A binding site rich in both charges poses an awkward chemical problem: a side chain that attracts one neighbour may repel the next, and nonpolar surface for packing is scarce. The site here, on an XRE family transcriptional regulator from Eubacteriales, combined helices studded with arginine, lysine and glutamate with an acidic tail. The binder was an antibody Fv. All structures and binding effects described here were computed, and none were measured.

Target sequence: MAKPLAPDGTKNLAGSRIRALRKARGLSQEELMRDLQLRGFDSERGVIKRMENGTRFVCDTELKIIAEYFGVSYDFLIEGEEEE

Starting antibody: VH: QVQLLESGGKLVKPGGSLRLSCAASGFTVKHYFMIWIRQAPGKGLEWISYIFPFIHKKIYADSLMGRFTISRDNAKNSLYLQMNSLRTEDTAVYYCAREGNGDDDSDDSQLGFDHWGQGTLVTVSS VL: DIVMTQSPLSLPVTPGEPASISCRSSQSLSESDRYSLLEWYLQKPGQSPQLLIYLDSNRASGVPDRFSGSGSGTDFTLKISRVEAEDAGVYYCMQLYQSRYTFGGGTKVEIK

Structure prediction before any mutation:
């Protein structure tokens, strides 16, 4: 049985926002990985790349760590944007 | 299907102001890093500025900070570059570009400026 | 800022022969995984630039496999295994380290 995908055919909704937030802080993907691992993120090499490009699922426990790390709401990560 | 079209380039006098526009079609501007790049006649490429998707962060090349302002109008799906205090050195073709956000399903993402407009010429001359 | 130096400035090439273009950065562009934050662009005469290579060695969509990128640290190379007439133009490397962009000065490839 196929796993559910986002409407655009990717495996997650948050990836492009994670990329924007990471680049806004001037972090490399590896630097972000190290910072998230310090907060209990259990991951292997390349996970940030695959989350950001939408080829990896992001579960709710991972979203929680990411939201806390960046100081943003879950709503922002999934569908939010700053007002224009 | 993705297209970018710059407009607004013209002859202006030194000290003048000009706003360039970049109309996008085939994608939603607010979801992408959007970039301005210029090329003086017979010279190489020079990055000017970019604007973040989803947030109000903007980054400028150091030499141009304070004179140029990047902005986005999400309702018109357009990118802008406001240029003030223009100098003869600002004479160039101005390109807008989109940075890809790596949405294929390989373990590599396609990044880089994957789509460019055809450019608009700004001439700053007495 | 990171300075990008390309050589040669001009490269005349006979059709069917290989070509090699060098790009050097003033500081390392390596991530600590296996890629560097370097891209290659081609600007054909009278056209906008187009992406050839991203993340130092990955070909962009539609780019022929005769183009290859390699290198690490501060030294990078774009190779064309057999140059064709349509490959004429100016090649630029670009770094994107630390969320900033710098282009090299360009290498003009001319087909003889």
């Amino acid at each position: 049985m196929a796993k559910p995908l986002a409407p655009d055919g990717t495996k997650n909704l948050a990836g492009s926002r994670i990329r924007a937030l990471r680049k806004a802080r001037g972090l490399s993907q590896e630097e972000l990985m190290r910072d998230l691992q310090l907060r209990g993120f259990d991951s292997e090499r390349g996970v940030i790349k695959r989350m950001e490009n939408g080829t990896r699922f992001v579960c709710d426990t991972e979203l929680k760590i990411i939201a806390e790390y960046f100081g943003v709401s879950y709503d922002f990560l999934i569908e939010g944007e700053e007002e224009e | 299907q993705v297209q970018l079209l710059e407009s607004g380039g013209k002859l202006v006098k030194p000290g003048g102001s000009l706003r360039l526009s970049c109309a996008a079609s085939g994608f939603t501007v607010k979801h992408y890093f959007m970039i301005w790049i210029r090329q003086a006649p017979g010279k190489g490429l020079e990055w000017i500025s970019y604007i973040f998707p989803f947030i109000h962060k903007k980054i400028y090349a150091d030499s141009l900070m304070g004179r140029f302002t990047i902005s986005r109008d999400n309702a018109k799906n357009s990118l802008y570059l406001q240029m003030n205090s223009l100098r003869t050195e600002d004479t160039a073709v101005y390109y807008c570009a989109r940075e890809g956000n790596g949405d294929d399903d390989s373990d590599d993402s396609q990044l880089g400026f994957d789509h460019w407009g055809q450019g608009t010429l700004v001439t700053v001359s007495s | 800022d990171i300075v990008m130096t390309q050589s040669p400035l001009s490269l005349p090439v006979t059709p069917g022969e290989p070509a090699s273009i060098s790009c050097r950065s003033s500081q390392s562009l390596s991530e600590s995984d296996r890629y560097s934050l370097l891209e290659w662009y081609l600007q054909k005469p009278g056209q906008s630039p187009q992406l050839l290579i991203y993340l130092d060695s990955n070909r962009a969509s539609g780019v022929p496999d005769r183009f290859s990128g390699s290198g690490s640290g501060t030294d990078f190379t774009l190779k064309i295994s057999r140059v064709e007439a349509e490959d004429a133009g100016v090649y630029y490397c670009m770094q994107l380290y630390q969320s900033r962009y710098t282009f090299g000065g360009g290498t003009k490839v001319e087909i003889k």

Residues are numbered sequentially along each chain, without an antibody numbering scheme.

In the starting model, heavy-chain F33 and F52 lay against the target helix carrying A20 and K23, while heavy-chain E99 paired with target R19 and K23. Heavy-chain F54, I55 and H56 met the acidic tail, and light-chain CDR-L1 reached target Q29 and E30. Each mutant was built from, and compared with, the best design so far.

## Mutant 1: a serine in CDR-L3

With light-chain S99G applied, predicted binding was greatly reduced. The serine had only grazed target K23, yet the mutant had no reliable binding pose. So faint a contact does not explain the loss, though glycine may have loosened the loop. The starting design was kept.

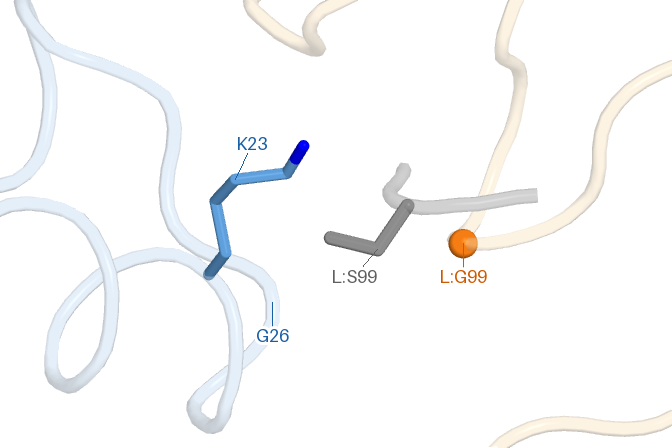
Light-chain S99G near target K23 and G26, with the old side chain gray, the new one orange and target residues blue. The close-ups each come from a single predicted structure, whose polar contacts are dashed; the description keeps to bonds found in a majority of the models.

## Mutant 2: three CDR-H3 positions

Heavy-chain G102N+D108Y+F113L left predicted affinity about the same. G102 had brushed target N53, the other two had no lasting contact, and none of the replacements engaged the target. A salt bridge appeared between light-chain E31 and target R22 without a clear benefit, and the changes were dropped.

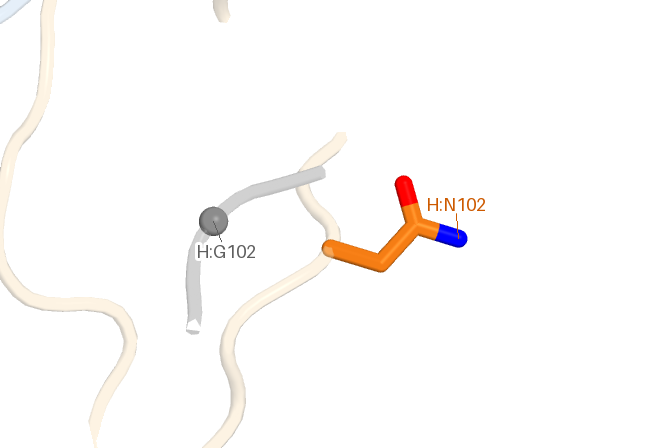
Heavy-chain G102N, with the old binder laid onto the new pose and no target residue close enough to draw.

## Mutant 3: CDR-H1 and late CDR-H3

In a word, the prediction for heavy-chain H31N+Q110N+L111E was better. L111 had scarcely reached target R19, whereas E111 formed salt bridges with target R22 and K23. N31 made no steady contact, and N110 only skimmed target R19. Elsewhere, heavy-chain S106 and D107 engaged target K49 and R50, although heavy-chain K30 and P53 lost some packing.

Placing a carboxylate beside two positive side chains was the likeliest source of the gain, but it was not tested alone. All three changes were carried forward.

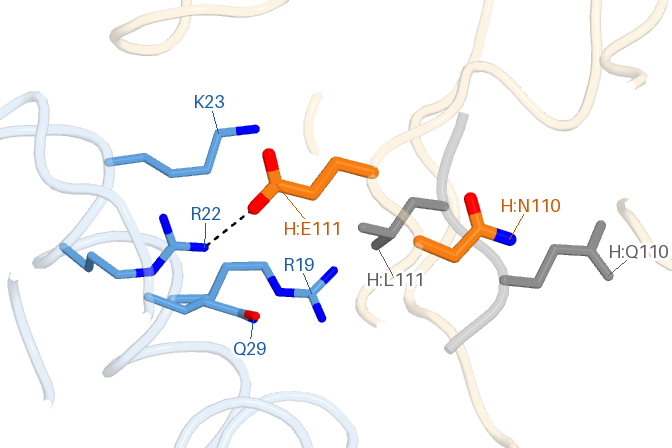
Heavy-chain L111E and Q110N with target R19, R22, K23 and Q29.

## Mutant 4: charged to nonpolar

The predicted call on heavy-chain K57L+E99W+D104L was reduced binding. The antibody adopted a different pose, with L57 against target F76, W99 against target G26, and L104 against target R19 and K23. The new packing apparently did not compensate for the old arrangement, which included the salt bridge from E99 to target K23. Mutant 3 remained the best design so far.

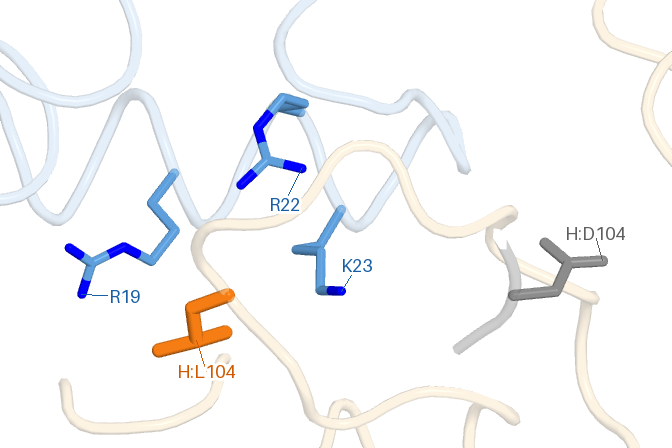
Heavy-chain D104L with target R19, R22 and K23, the old binder laid onto the new pose.

## Mutant 5: CDR-H2 and a CDR-H3 glycine

Heavy-chain F52S+P53V+G102D made the antibody bind far worse in the model. No dependable pose emerged. F52 had covered target A20, K23 and A24, a nonpolar patch that serine is too small and polar to fill. P53 and G102 had made only light contacts, but replacing proline or glycine can reshape a loop, so any of the three could have contributed. None was kept.

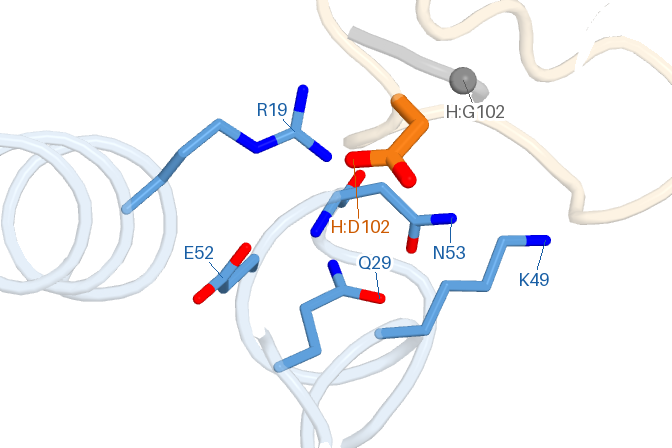
Heavy-chain G102D near target R19, Q29, K49, E52 and N53, the mutant laid onto the earlier pose.

## Mutant 6: changes in both chains

With heavy-chain H56R+N101T and light-chain E31K applied, predicted binding was enhanced. Light-chain E31 had sat near the target's own E31, and lysine turned that like-charge pairing into a salt bridge. Heavy-chain R56 kept the backbone hydrogen bond to target E82 and extended its packing from E84 alone to E82, E83 and E84. Heavy-chain T101 gave up a backbone hydrogen bond to target R19, while heavy-chain E99 regained a salt bridge there.

Both new positive side chains faced acidic surface, a plausible reason for the gain, though their shares could not be separated. This mutant became the best design so far.

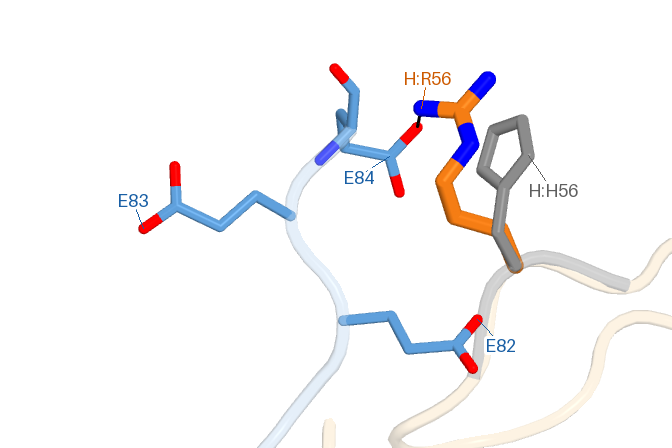
Heavy-chain H56R beside target E82, E83 and E84.

## Mutant 7: an aromatic in CDR-H3

Heavy-chain D104Y did not appreciably alter predicted affinity. The aspartate had hovered at the edge of target K49, N53 and T55, and the tyrosine rested on target T10 instead. This seemed to exchange one peripheral contact for another, and D104 was retained.

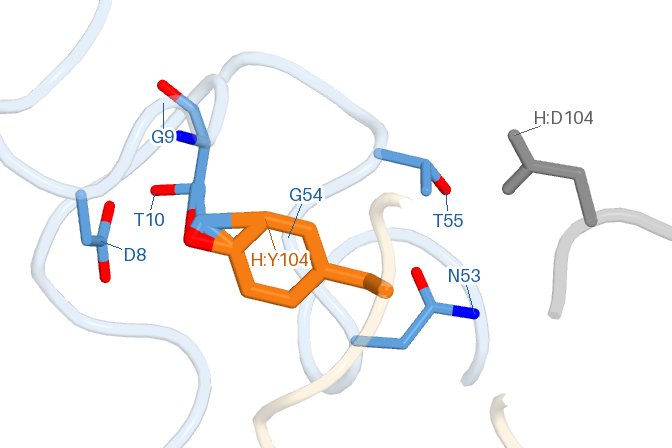
Heavy-chain D104Y near target T10, N53 and T55, the old binder laid onto the new pose.

## Mutant 8: lysine to arginine

Heavy-chain K30R could be summed up as better for predicted binding. The lysine had by now almost lost touch with target E81, whereas arginine formed a salt bridge with it, despite lying near the positive target R17. Heavy-chain I55 also settled onto target A20 and L21, and heavy-chain G100 regained a backbone hydrogen bond to target R19.

The charge was unchanged, so arginine's longer reach and broader hydrogen-bonding group probably made the difference. R30 was carried forward.

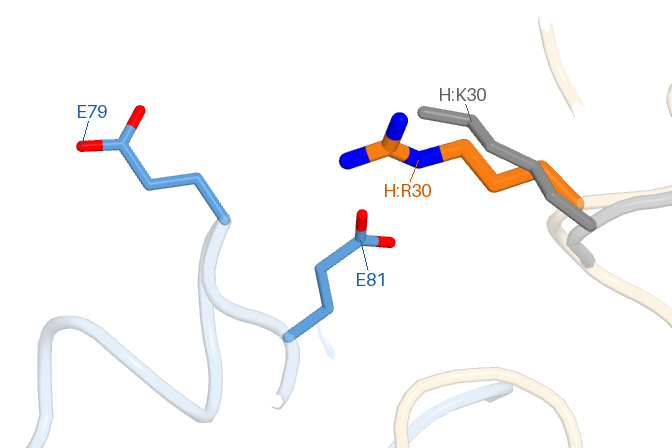
Heavy-chain K30R with target E79 and E81.

## Mutant 9: three polar replacements

For heavy-chain F54Q+D105N+S109T, the prediction was sharply reduced binding. The model could not place the antibody with confidence. F54 had lain against target S16, R17 and E81, with its backbone bonded to that of E82. S109 had hydrogen-bonded to target R19 and Q29, while D105 barely reached target K49. Losing the ring was a likely cause, though threonine might also have disturbed the serine's bonds. The changes were discarded.

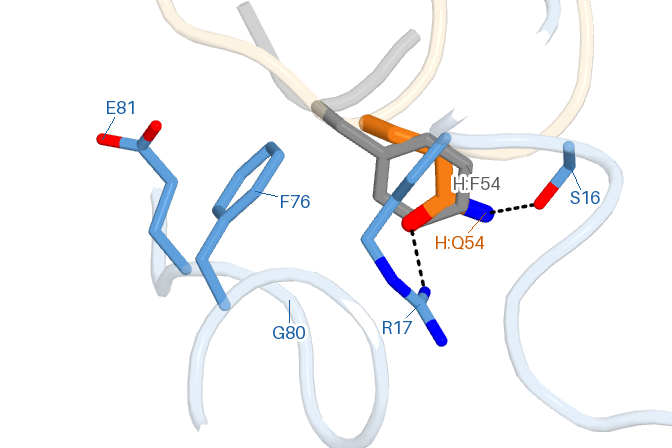
Heavy-chain F54Q among target S16, R17, F76, G80 and E81.

## Mutant 10: three loops at once

Heavy-chain F52H+N110D with light-chain R34G was expected to bind far worse. Heavy-chain H52 still lay against target K23 and A24, but D110 lacked the backbone hydrogen bond that N110 had made to target R19. Light-chain G34 lost the arginine's salt bridge to target E30 and its packing on target R45. Heavy-chain Y50 and D107 also lost their bonds to target K23 and R50. With damage so scattered, no single change could be blamed, and mutant 8 stood.

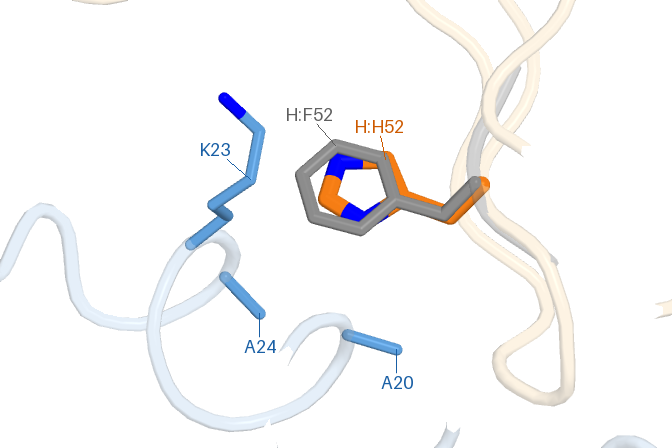
Heavy-chain F52H against target A20, K23 and A24.

## Mutant 11: the CDR-H2 proline

With heavy-chain P53R applied, modelled binding fell steeply. Proline had sat against target A20, whereas arginine only brushed S16 and A20, and heavy-chain I55 came off target A20 and L21. A new salt bridge from heavy-chain R72 to target E84 did not make up for this. A long, charged side chain probably suited neither the tight spot nor the loop's shape, so P53 stayed.

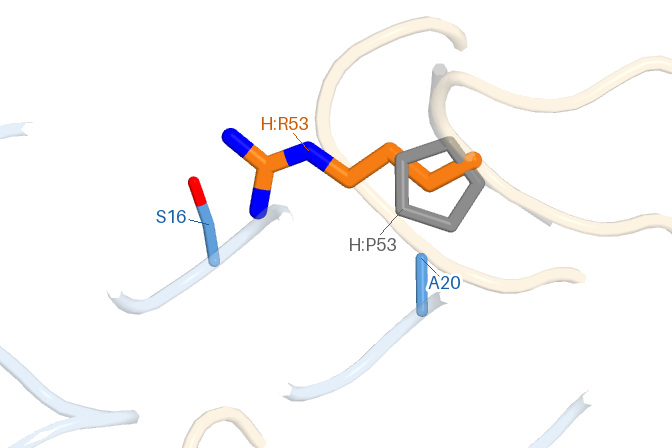
Heavy-chain P53R beside target S16 and A20.

## Mutant 12: CDR-H1 and CDR-L1

Heavy-chain F33A with light-chain K31D+R34G greatly decreased predicted affinity. Alanine lost the ring's packing on target R19, A20 and K23, and the light-chain changes removed the salt bridges to target E31 and E30. The pose shifted, and heavy-chain E99 parted from target R19. Losses of both packing and charge pairing may have contributed, and nothing was carried forward.

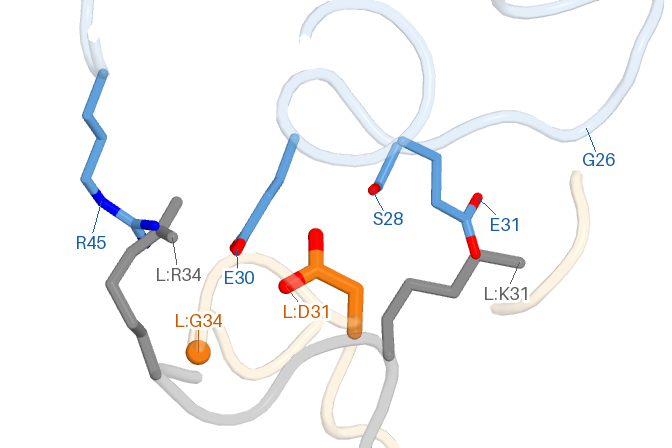
Light-chain K31D and R34G with target G26, S28, E30, E31 and R45.

## Mutant 13: both CDR3 loops

The one-word forecast for heavy-chain D104T+S109F with light-chain S99P was worse. In the best design so far, heavy-chain D104 had acquired a salt bridge with target K49, which threonine could not make. Heavy-chain F109 lost the serine's side-chain hydrogen bonds to target R19 and Q29. Both kept their backbone bonds, suggesting that the polar side chains added something, though light-chain P99, which lost a faint contact with target K23, could also have been responsible. Mutant 8 was kept.

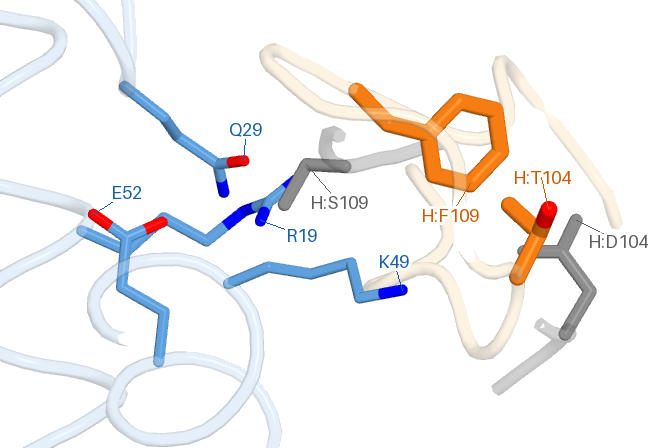
Heavy-chain S109F and D104T with target R19, Q29, K49 and E52.

## Mutant 14: a charge reversal in CDR-H3

The computed verdict on heavy-chain Y50S+S106Q+D107R was reduced binding. D107 had formed salt bridges with target R45 and R50, while arginine, presumably repelled by them, merely grazed target K49. Q106 kept only the backbone bond to target K49, and S50 lost the tyrosine's hydrogen bond to target K23. These changes were also set aside.

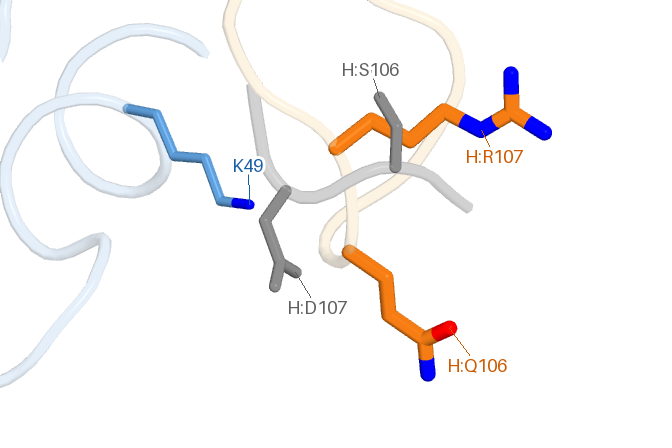
Heavy-chain D107R and S106Q near target K49, the old binder laid onto the new pose.

## Mutant 15: moving acidic groups

Heavy-chain F54D+E99Q+D104L made the antibody a far poorer predicted binder. It had no convincing pose. The changes removed the carboxylates that paired with target R19, K23 and K49, and replaced the F54 ring with a negative charge near target E81. Both mutants lacking that ring lost their pose, although each carried other changes. The best design so far was unchanged.

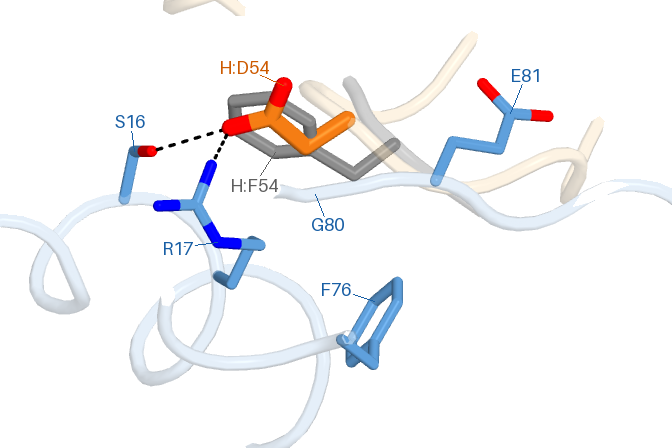
Heavy-chain F54D among target S16, R17, F76, G80 and E81.

## Mutant 16: the CDR-H1 phenylalanine

With heavy-chain F33S applied, predicted binding was much weaker. The ring had spanned target R19, A20 and K23, while serine hardly reached K23. As in mutant 12, heavy-chain I55 lost its packing on the helix and heavy-chain E99 lost its bridge to target R19. This single change suggested that the ring supported neighbouring contacts as well as making its own. F33 was retained.

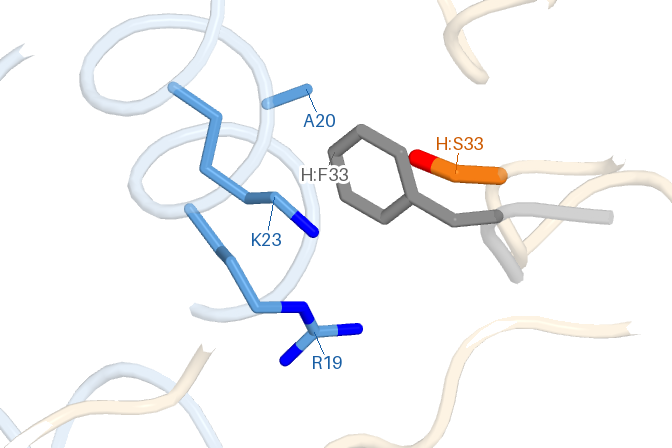
Heavy-chain F33S facing target R19, A20 and K23.

## Mutant 17: CDR-H2 and early CDR-H3

Heavy-chain R56N+T101E+G102H sharply decreased computed affinity. N56 kept the backbone bond to target E82 but lost the packing along the acidic tail. Neither E101 nor H102 held a contact, so the backbone bond from G102 to target N53 disappeared, as did that from heavy-chain G100 to target R19. Both loops may have contributed, and the changes were dropped.

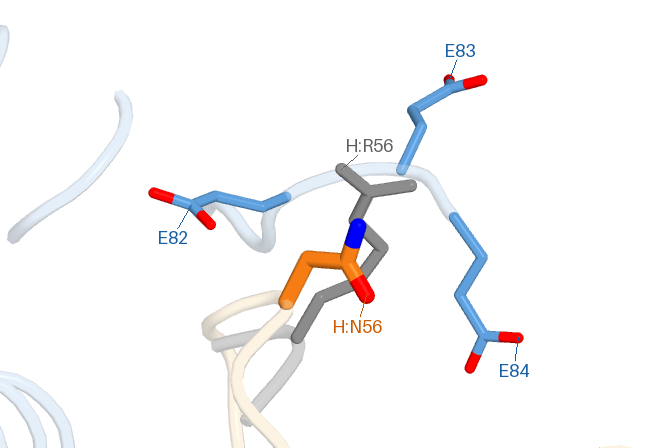
Heavy-chain R56N beside target E82, E83 and E84.

## What this target wants from a binder

The best design overall was mutant 8, carrying heavy-chain K30R+H31N+H56R+N101T+Q110N+L111E and light-chain E31K. It was predicted to bind far better than the starting antibody, with a confidently modelled interface.

Final antibody: VH: QVQLLESGGKLVKPGGSLRLSCAASGFTVRNYFMIWIRQAPGKGLEWISYIFPFIRKKIYADSLMGRFTISRDNAKNSLYLQMNSLRTEDTAVYYCAREGTGDDDSDDSNEGFDHWGQGTLVTVSS VL: DIVMTQSPLSLPVTPGEPASISCRSSQSLSKSDRYSLLEWYLQKPGQSPQLLIYLDSNRASGVPDRFSGSGSGTDFTLKISRVEAEDAGVYYCMQLYQSRYTFGGGTKVEIK

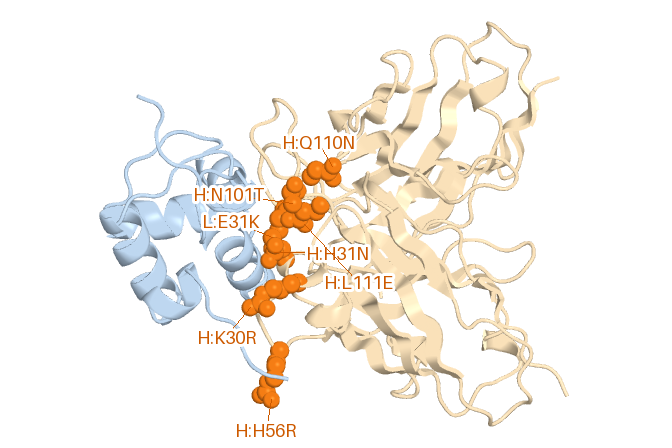
The final complex, with the target pale blue, the binder pale orange and side chains that differ from the start as orange spheres.

The predictions favored a nonpolar core over the target's S16 to A24 helix: phenylalanines at heavy-chain 33, 52 and 54, supported by heavy-chain P53 and I55. The evidence was most direct for F33 and P53, which were changed alone.

Around that core, they favored charges matched to each patch. Acidic heavy-chain E99 and E111 faced target R19, R22 and K23, and heavy-chain D104 and D107 faced target K49, R45 and R50, though position 104 had tolerated tyrosine in an earlier design. Basic heavy-chain R30 and R56 met the acidic tail, while light-chain K31 and R34 paired with target E31 and E30. Heavy-chain Y50, S106 and S109 added hydrogen bonds. Of the changes kept, only heavy-chain K30R was shown to help by itself.

The predictions argued against shrinking the core rings or making them polar, putting arginine at heavy-chain 53, and removing or reversing paired charges. They also favored keeping light-chain S99, where glycine was very costly even though the serine scarcely touched the target.